The target is an anti-sigma factor antagonist from Streptosporangiaceae, possibly a single domain of the protein.

Target sequence: MDPSSCTHPLWMVCRVTGEVDIATAHALREHLLTALDQPGHRILLDLSAVTFMDASGLDVLVFVKRMAVRRGGALRLLAPPAAICRLLTASGLLGHFAMSHELEAPEQTELILPAT

Starting nanobody, numbered sequentially along the chain: DVQLVESGGGLVNPGGSLRLSCAASGRTISGDIMGWFRQAPGKEREFVVAIFRGVSLPDAVSLEGRFTISRDNAKNTVYLQINSLRPEDTAVYYCASFRRRSDITPVSAESPDYWGQGTLVTVSS

Backbone model:
């Protein structure tokens, strides 16, 4: 632990894969709250690999965002699939989250460049 | 397996601008979190800004607005544009890469998998 390094905000980049439903939502919430305990209280949440989300998943997002704001931090969503965007819209929550859609070309086959 | 080489540092006047480059070789960095850090004389290395898939992750408390990160995936290169330079910006600037972990990747000075050698920026006082 570095006691002097805690004065700068940090970003925690978190990836969620698979399904977020009643069976998985509690674990997700606990993981995100742990990430939120870091200095800065800032999470970039990568949703690009989520295959399903229901109301229990939305509840996690709302709760974590509220905790982030209370601590002076932020929750930002990256690349939510269309189904999640539809769920947020249907729930009246689309405008409640800062979102970024992927602006770069899709990831390419890894290119190994010679050392120079 | 990746080498990061910073360039573009130098001596600049207060209020000036500078663009630093970080060229990567050995591996494509487009899937990594890429970041810039700096270390002023007598101080610990501190986070400046990072980028992941086109999303900028700045230090919003002290540096937001003057430091802009960008990425050119075709050149496998990350840039740092520094505007309105001040004497307190004098430091060695380091490029760093963070391979993604399975679910959480902290963007801090303790987390990078690879560091560049650094490029010195001196702002006259």
């Amino acid at each position: 632990m570095d006691p002097s390094s805690c004065t700068h905000p940090l970003w925690m980049v978190c990836r969620v894969t698979g399904e977020v439903d009643i069976a998985t939502a509690h674990a997700l919430r606990e993981h995100l709250l742990t990430a939120l305990d870091q200095p800065g209280h800032r999470i970039l949440l990568d949703l690009s690999a989520v295959t399903f989300m229901d109301a229990s998943g939305l509840d996690v997002l709302v709760f974590v965002k509220r905790m982030a704001v209370r601590r002076g931090g932020a929750l930002r969503l990256l690349a939510p699939p269309a189904a999640i965007c539809r769920l947020l819209t249907a729930s009246g929550l689309l405008g409640h989250f800062a979102m970024s859609h992927e602006l770069e070309a899709p990831e390419q086959t890894e290119l190994i460049l010679p050392a120079t | 397996d990746v080498q990061l080489v910073e360039s573009g540092g130098g001596l600049v006047n207060p209020g000036g601008s500078l663009r630093l480059s970080c060229a990567a070789s050995g591996r494509t960095i487009s899937g990594d979190i890429m970041g810039w850090f700096r270390q002023a004389p007598g101080k610990e290395r501190e986070f400046v800004v990072a980028i992941f898939r086109g999303v900028s992750l700045p230090d919003a408390v002290s540096l937001e607005g003057r430091f802009t990160i960008s990425r050119d995936n075709a050149k496998n290169t990350v840039y740092l544009q520094i505007n309105s330079l001040r004497p307190e910006d004098t430091a060695v600037y380091y490029c760093a890469s963070f391979r993604r972990r399975s679910d959480i990747t902290p963007v801090s000075a303790e987390s990078p998998d690879y560091w560049g050698q650094g490029t010195l920026v001196t702002v006259s006082s």

All structures and mutation effects described here come from computational predictions, not from measurements.

## Step 1: L57→Y

L57, in the binder's CDR2, rests against W11 and L44 on the target's strands. What happens when it becomes a larger, aromatic tyrosine?

Result: Predicted affinity falls sharply, and the starting design remains the parent. The mutant has no reliable pose, so its contacts cannot be read, but the ring may be too bulky for this spot.

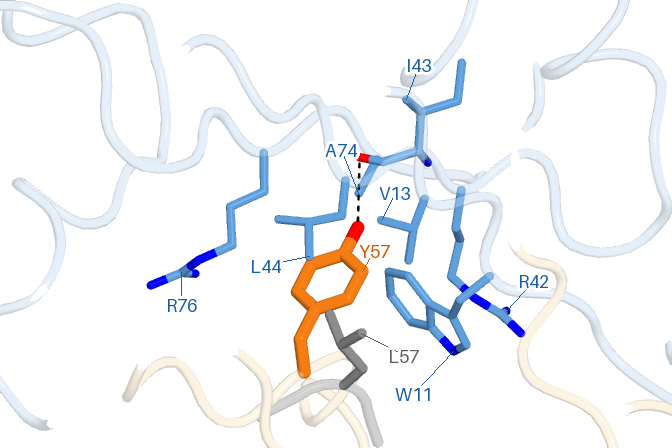
L57→Y near the target's W11, L44 and R76, with the old side chain gray, the new one orange and target residues blue. The close-ups each come from a single predicted structure, whose polar contacts are dashed; the description keeps to bonds found in a majority of the models.

## Step 2: L57→K

Lysine is slimmer than tyrosine and ends in a positive charge. Can it take over from the binder's L57 against the target's W11 and L44?

Result: The modelled interaction gets much weaker, again without a dependable pose, and leucine stays. Placing a charge against these nonpolar side chains is probably costly.

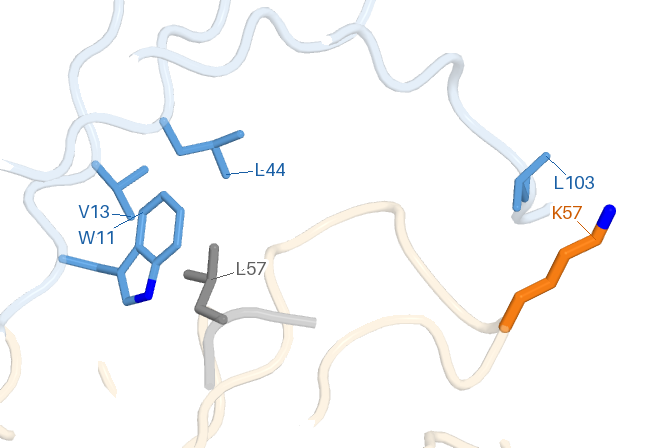
L57→K laid onto the parent's pose, with the target's W11, V13 and L44.

## Step 3: L57→R

Arginine is also positive, but its flat tip can stack on tryptophan. How does it fare in place of the binder's L57, beside the target's W11 and L44?

Result: Predicted affinity is far lower, and the parent is unchanged. The binder's placement is too uncertain to show any stacking, though the outcome fits a patch that prefers an uncharged partner.

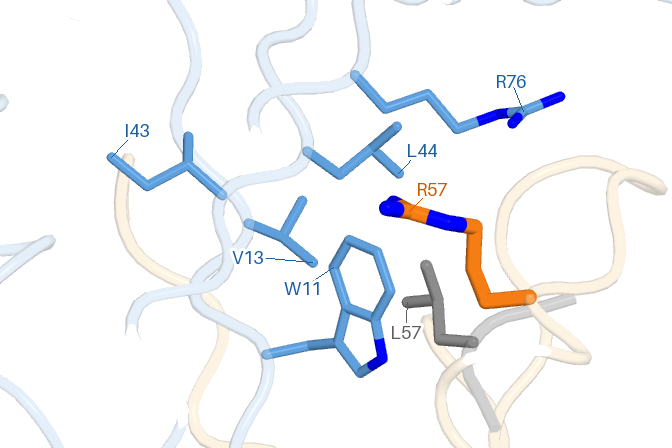
L57→R laid onto the parent's pose, with the target's W11, L44 and R76.

## Step 4: R100→M

In CDR3, the binder's R100 lies against the target's R15, bringing two positive charges close together. What does a long, neutral methionine do here?

Result: The modelled interaction gets stronger, and this design becomes the parent. M100 still touches the target's R15 and adds V13. The target's D46 also gains packing from the binder's F52 and a salt bridge from its R53. Methionine likely removes the repulsion while keeping enough length to cover the strand.

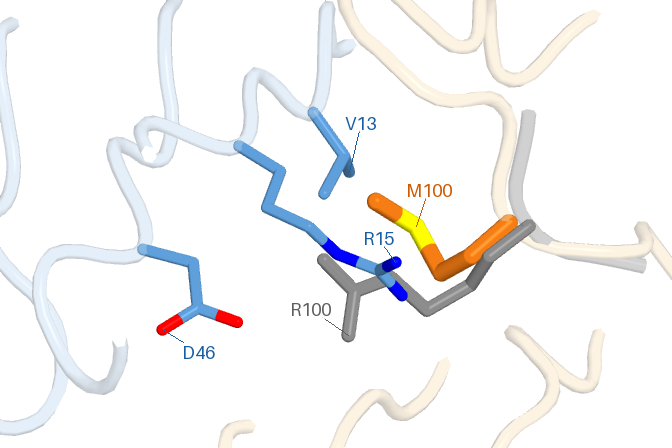
R100→M with the target's V13, R15 and D46.

## Step 5: F52→Y

The binder's F52, in CDR2, covers the target's V13, L44, D46 and L78. Does adding a hydroxyl to its ring make a difference?

Result: Predicted affinity rises, so Y52 is carried forward. It retains all four contacts and forms a hydrogen bond to D46. Elsewhere, the binder's V55 reaches the target's L78, and its D103 settles against the target's H31. Tyrosine seems well matched to a hydrophobic patch with an acid at its edge.

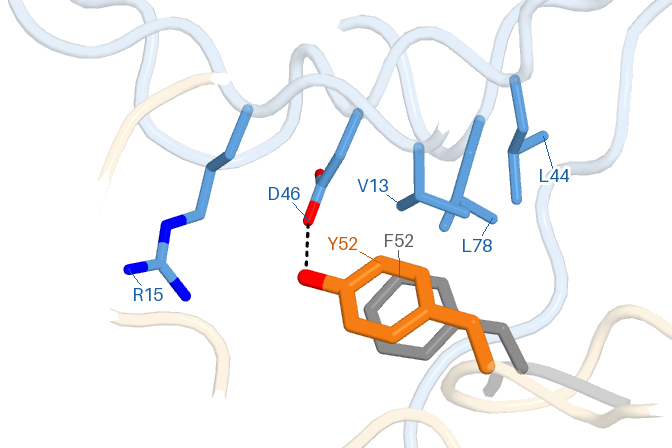
F52→Y with the target's V13, L44, D46 and L78.

## Step 6: D59→S and T105→K

The binder's D59, in CDR2, only grazes the target's P9 and R42, while T105, in CDR3, pairs backbone to backbone with the target's V13. What follows from making them serine and lysine?

Result: Predicted affinity is lower, and both mutations are dropped. K105 preserves the backbone bond, but S59 has no lasting contact. The binder's V55, D103 and I104 lose their packing on the target's L78, H31 and A35, respectively. Either mutation could be responsible.

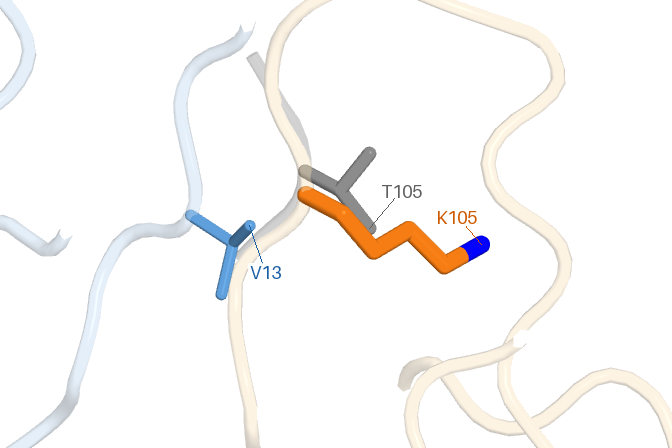
T105→K with the target's V13.

## Step 7: P58→Y and I104→V

The binder's P58, in CDR2, touches the target's W11 and makes a backbone hydrogen bond with it. In CDR3, I104 sits against the target's C14, H31 and A35. How does the interface respond if the first grows to tyrosine and the second shrinks to valine?

Result: Predicted affinity hardly moves, so the parent stays. Y58 keeps the hydrogen bond without the packing. V104 exchanges the target's H31 for M12, and the binder's D103 also stops packing against H31. Both mutations may be tolerated, or their effects may cancel.

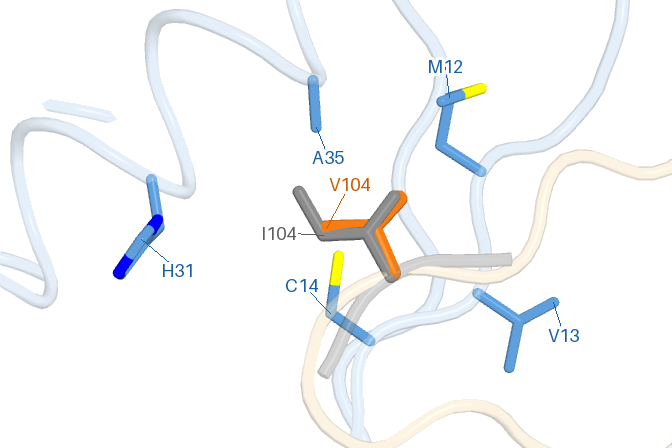
I104→V with the target's M12, C14, H31 and A35.

## Step 8: D103→E

The binder's D103 pairs with the backbone of the target's R15, and both touches and hydrogen-bonds to the target's helical H31. What does one more carbon in this acidic side chain do?

Result: The modelled interaction gets weaker, and aspartate is retained. E103 makes both hydrogen bonds but no longer packs against H31. The shorter side chain may fit more snugly there.

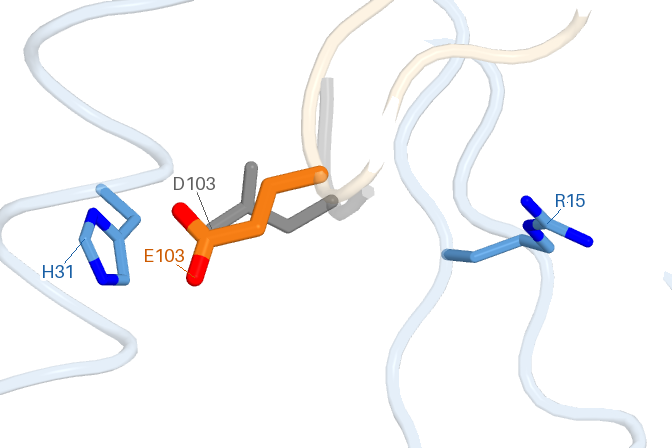
D103→E with the target's R15 and H31.

## Step 9: L57→I

Isoleucine matches leucine in size but branches closer to the backbone. Is it interchangeable with the binder's L57 against the target's W11 and L44?

Result: Predicted affinity falls, leaving L57 in place. I57 touches the same two residues, yet the binder shifts, and its Y52 and D103 lose packing on the target's L44 and H31, respectively. Shape appears to matter here as well as hydrophobicity.

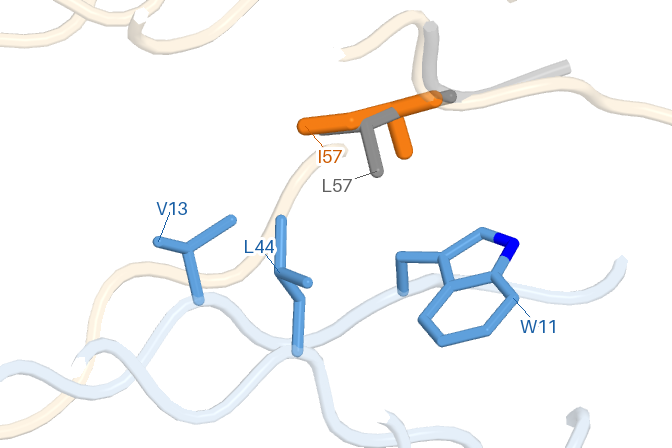
L57→I with the target's W11, V13 and L44.

## Step 10: V55→H and L57→Y

In CDR2, the binder's V55 contacts the target's L44 and L78, and L57 contacts its W11 and L44. What happens with rings at both positions, histidine at 55 and tyrosine at 57?

Result: The pair gives a weaker modelled interaction and is set aside. Both positions keep their partners, and H55 adds the target's R76 and a hydrogen bond to its S100. However, the pose moves: the binder's P58 loses its backbone bond to the target's W11, and its S108 leaves the target's L10. The added bulk may displace the binder, although histidine's own effect cannot be separated.

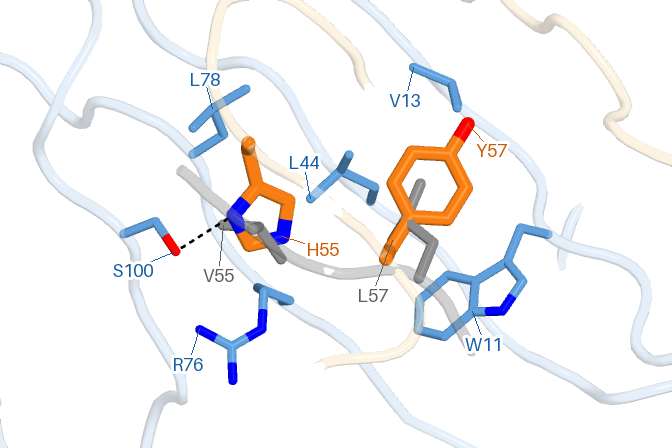
V55→H and L57→Y with the target's W11, L44, R76, L78 and S100.

## Step 11: P58→D and T105→V

The binder's P58 touches the target's W11 and makes a backbone bond with it, while T105 pairs with the backbone of the target's V13. What comes of an aspartate at 58 together with a valine at 105?

Result: Predicted affinity is higher, and both mutations enter the parent. D58 makes backbone hydrogen bonds with the target's W11 and R42, and V105 preserves the pairing with V13. Packing is lost on the target's W11 at position 58, and on its L78, H31 and L10 elsewhere. An acid may suit the positive R42, and valine favors strand geometry, but neither mutation can be credited alone.

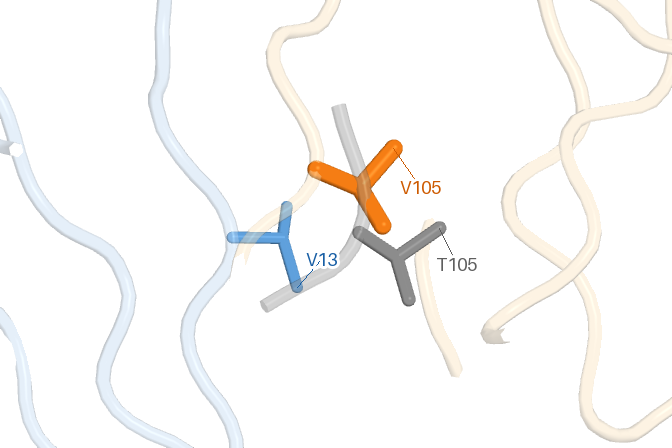
T105→V with the target's V13.

## Step 12: D58→I

The binder's D58 now has backbone hydrogen bonds with the target's W11 and R42. What if it becomes a hydrophobic isoleucine?

Result: Predicted affinity drops, and D58 stays. I58 keeps the bond to W11, loses the one to R42 and leans on the target's I112 as the pose shifts. With position 105 held constant, this suggests that aspartate suits the neighborhood of R42 better than isoleucine does.

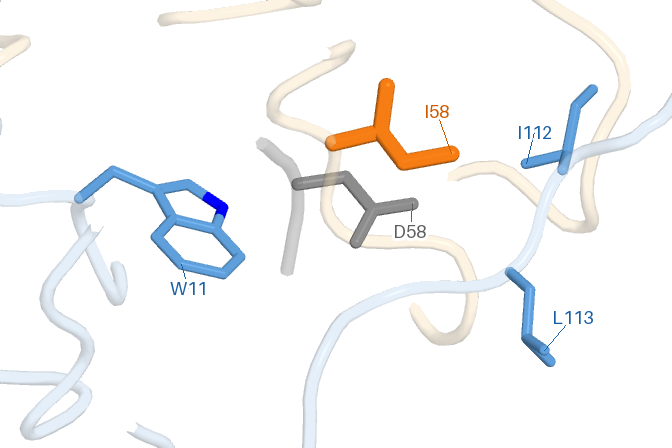
D58→I with the target's W11, I112 and L113.

## Step 13: G54→S

The binder's G54, in CDR2, just brushes the target's E102 and L103. Does giving it a small polar side chain matter?

Result: The modelled interaction is about as strong as before, and the parent keeps glycine. S54 packs against E102 and forms backbone and side-chain hydrogen bonds with it, while the binder's V55 regains the target's L78. These added contacts do not explain the flat outcome.

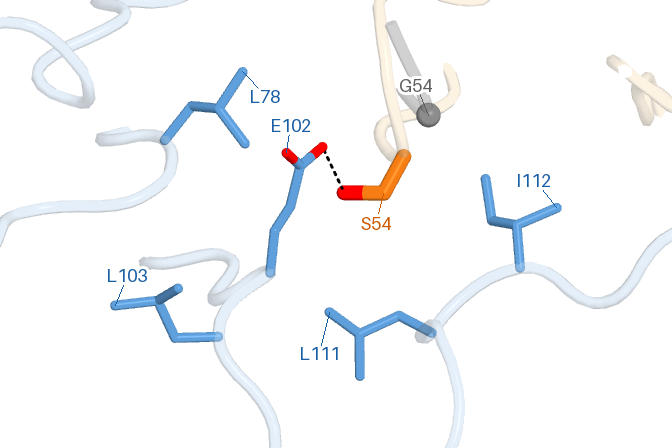
G54→S with the target's L78, E102 and L103.

## Step 14: R53→Y

In CDR2, the binder's R53 forms salt bridges with the target's D46 and E102 and lies against its L78 and E102. How does a neutral tyrosine compare?

Result: Predicted affinity is essentially unchanged, so R53 remains. Y53 gives up those contacts and rests on the target's L103 instead. The salt bridges may be worth little once the cost of shedding water is paid, or the new packing may compensate.

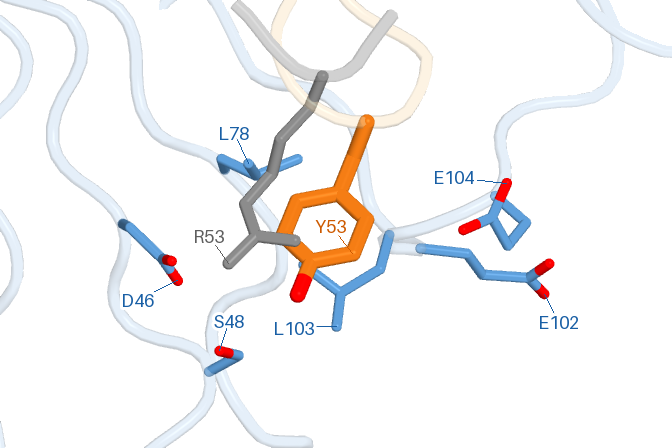
R53→Y with the target's D46, L78, E102 and L103.

## Step 15: D103→E and S108→F

In this parent, the binder's D103 pairs with the backbone of the target's R15, and S108, also in CDR3, scarcely meets the target's L10. What do glutamate at 103 and a large phenylalanine at 108 do together?

Result: The modelled interaction gets far weaker, and neither mutation is kept. E103 holds its backbone bond, but F108 contacts the target's Q38, the binder shifts, and its D58 loses the bond to the target's W11. D103→E alone cost less in an earlier parent, so the bulky ring may add to the loss.

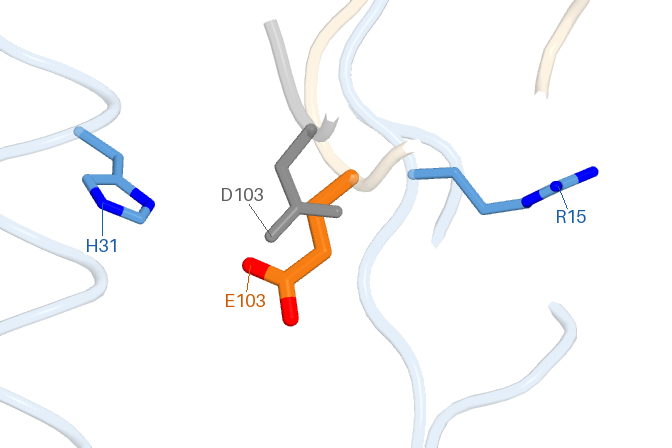
D103→E with the target's R15 and H31.

## What the predictions favor

The best design comes from step 11 and carries F52→Y, P58→D, R100→M and T105→V. Its interface is modelled with confidence, and its predicted affinity is far higher than the starting design's.

Final sequence: DVQLVESGGGLVNPGGSLRLSCAASGRTISGDIMGWFRQAPGKEREFVVAIYRGVSLDDAVSLEGRFTISRDNAKNTVYLQINSLRPEDTAVYYCASFRMRSDIVPVSAESPDYWGQGTLVTVSS

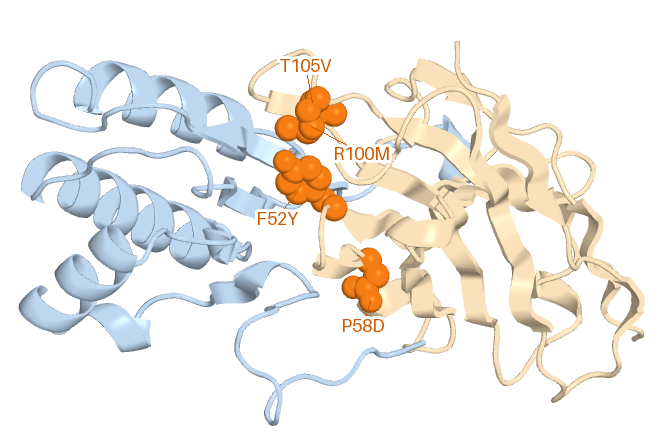
The final complex, with the target pale blue, the binder pale orange and the mutated side chains as orange spheres.

The predictions favor a binder whose CDR3 runs along the target's strand, with positions 103, 105 and 107 pairing with the backbone of R15, V13 and W11. Along that stretch, they prefer a short aspartate at 103 and a neutral methionine at 100, facing the target's R15. The binder's hydrophobic I104 covers the target's C14, H31 and A35.

In CDR2, they favor tyrosine at 52 to cover the target's V13, L44 and L78 while bonding to its D46, leucine at 57 against its W11 and L44, and aspartate at 58 near its R42. Positions 53 and 54 appear more forgiving.

The changes to avoid are a positive charge beside the target's R15, and positive charge, extra bulk or different branching at binder position 57. Large rings at 55 and 108 are also suspect, though each appears only in a paired mutation. Every mutant that shifts the pose has lower predicted affinity, even when it gains contacts.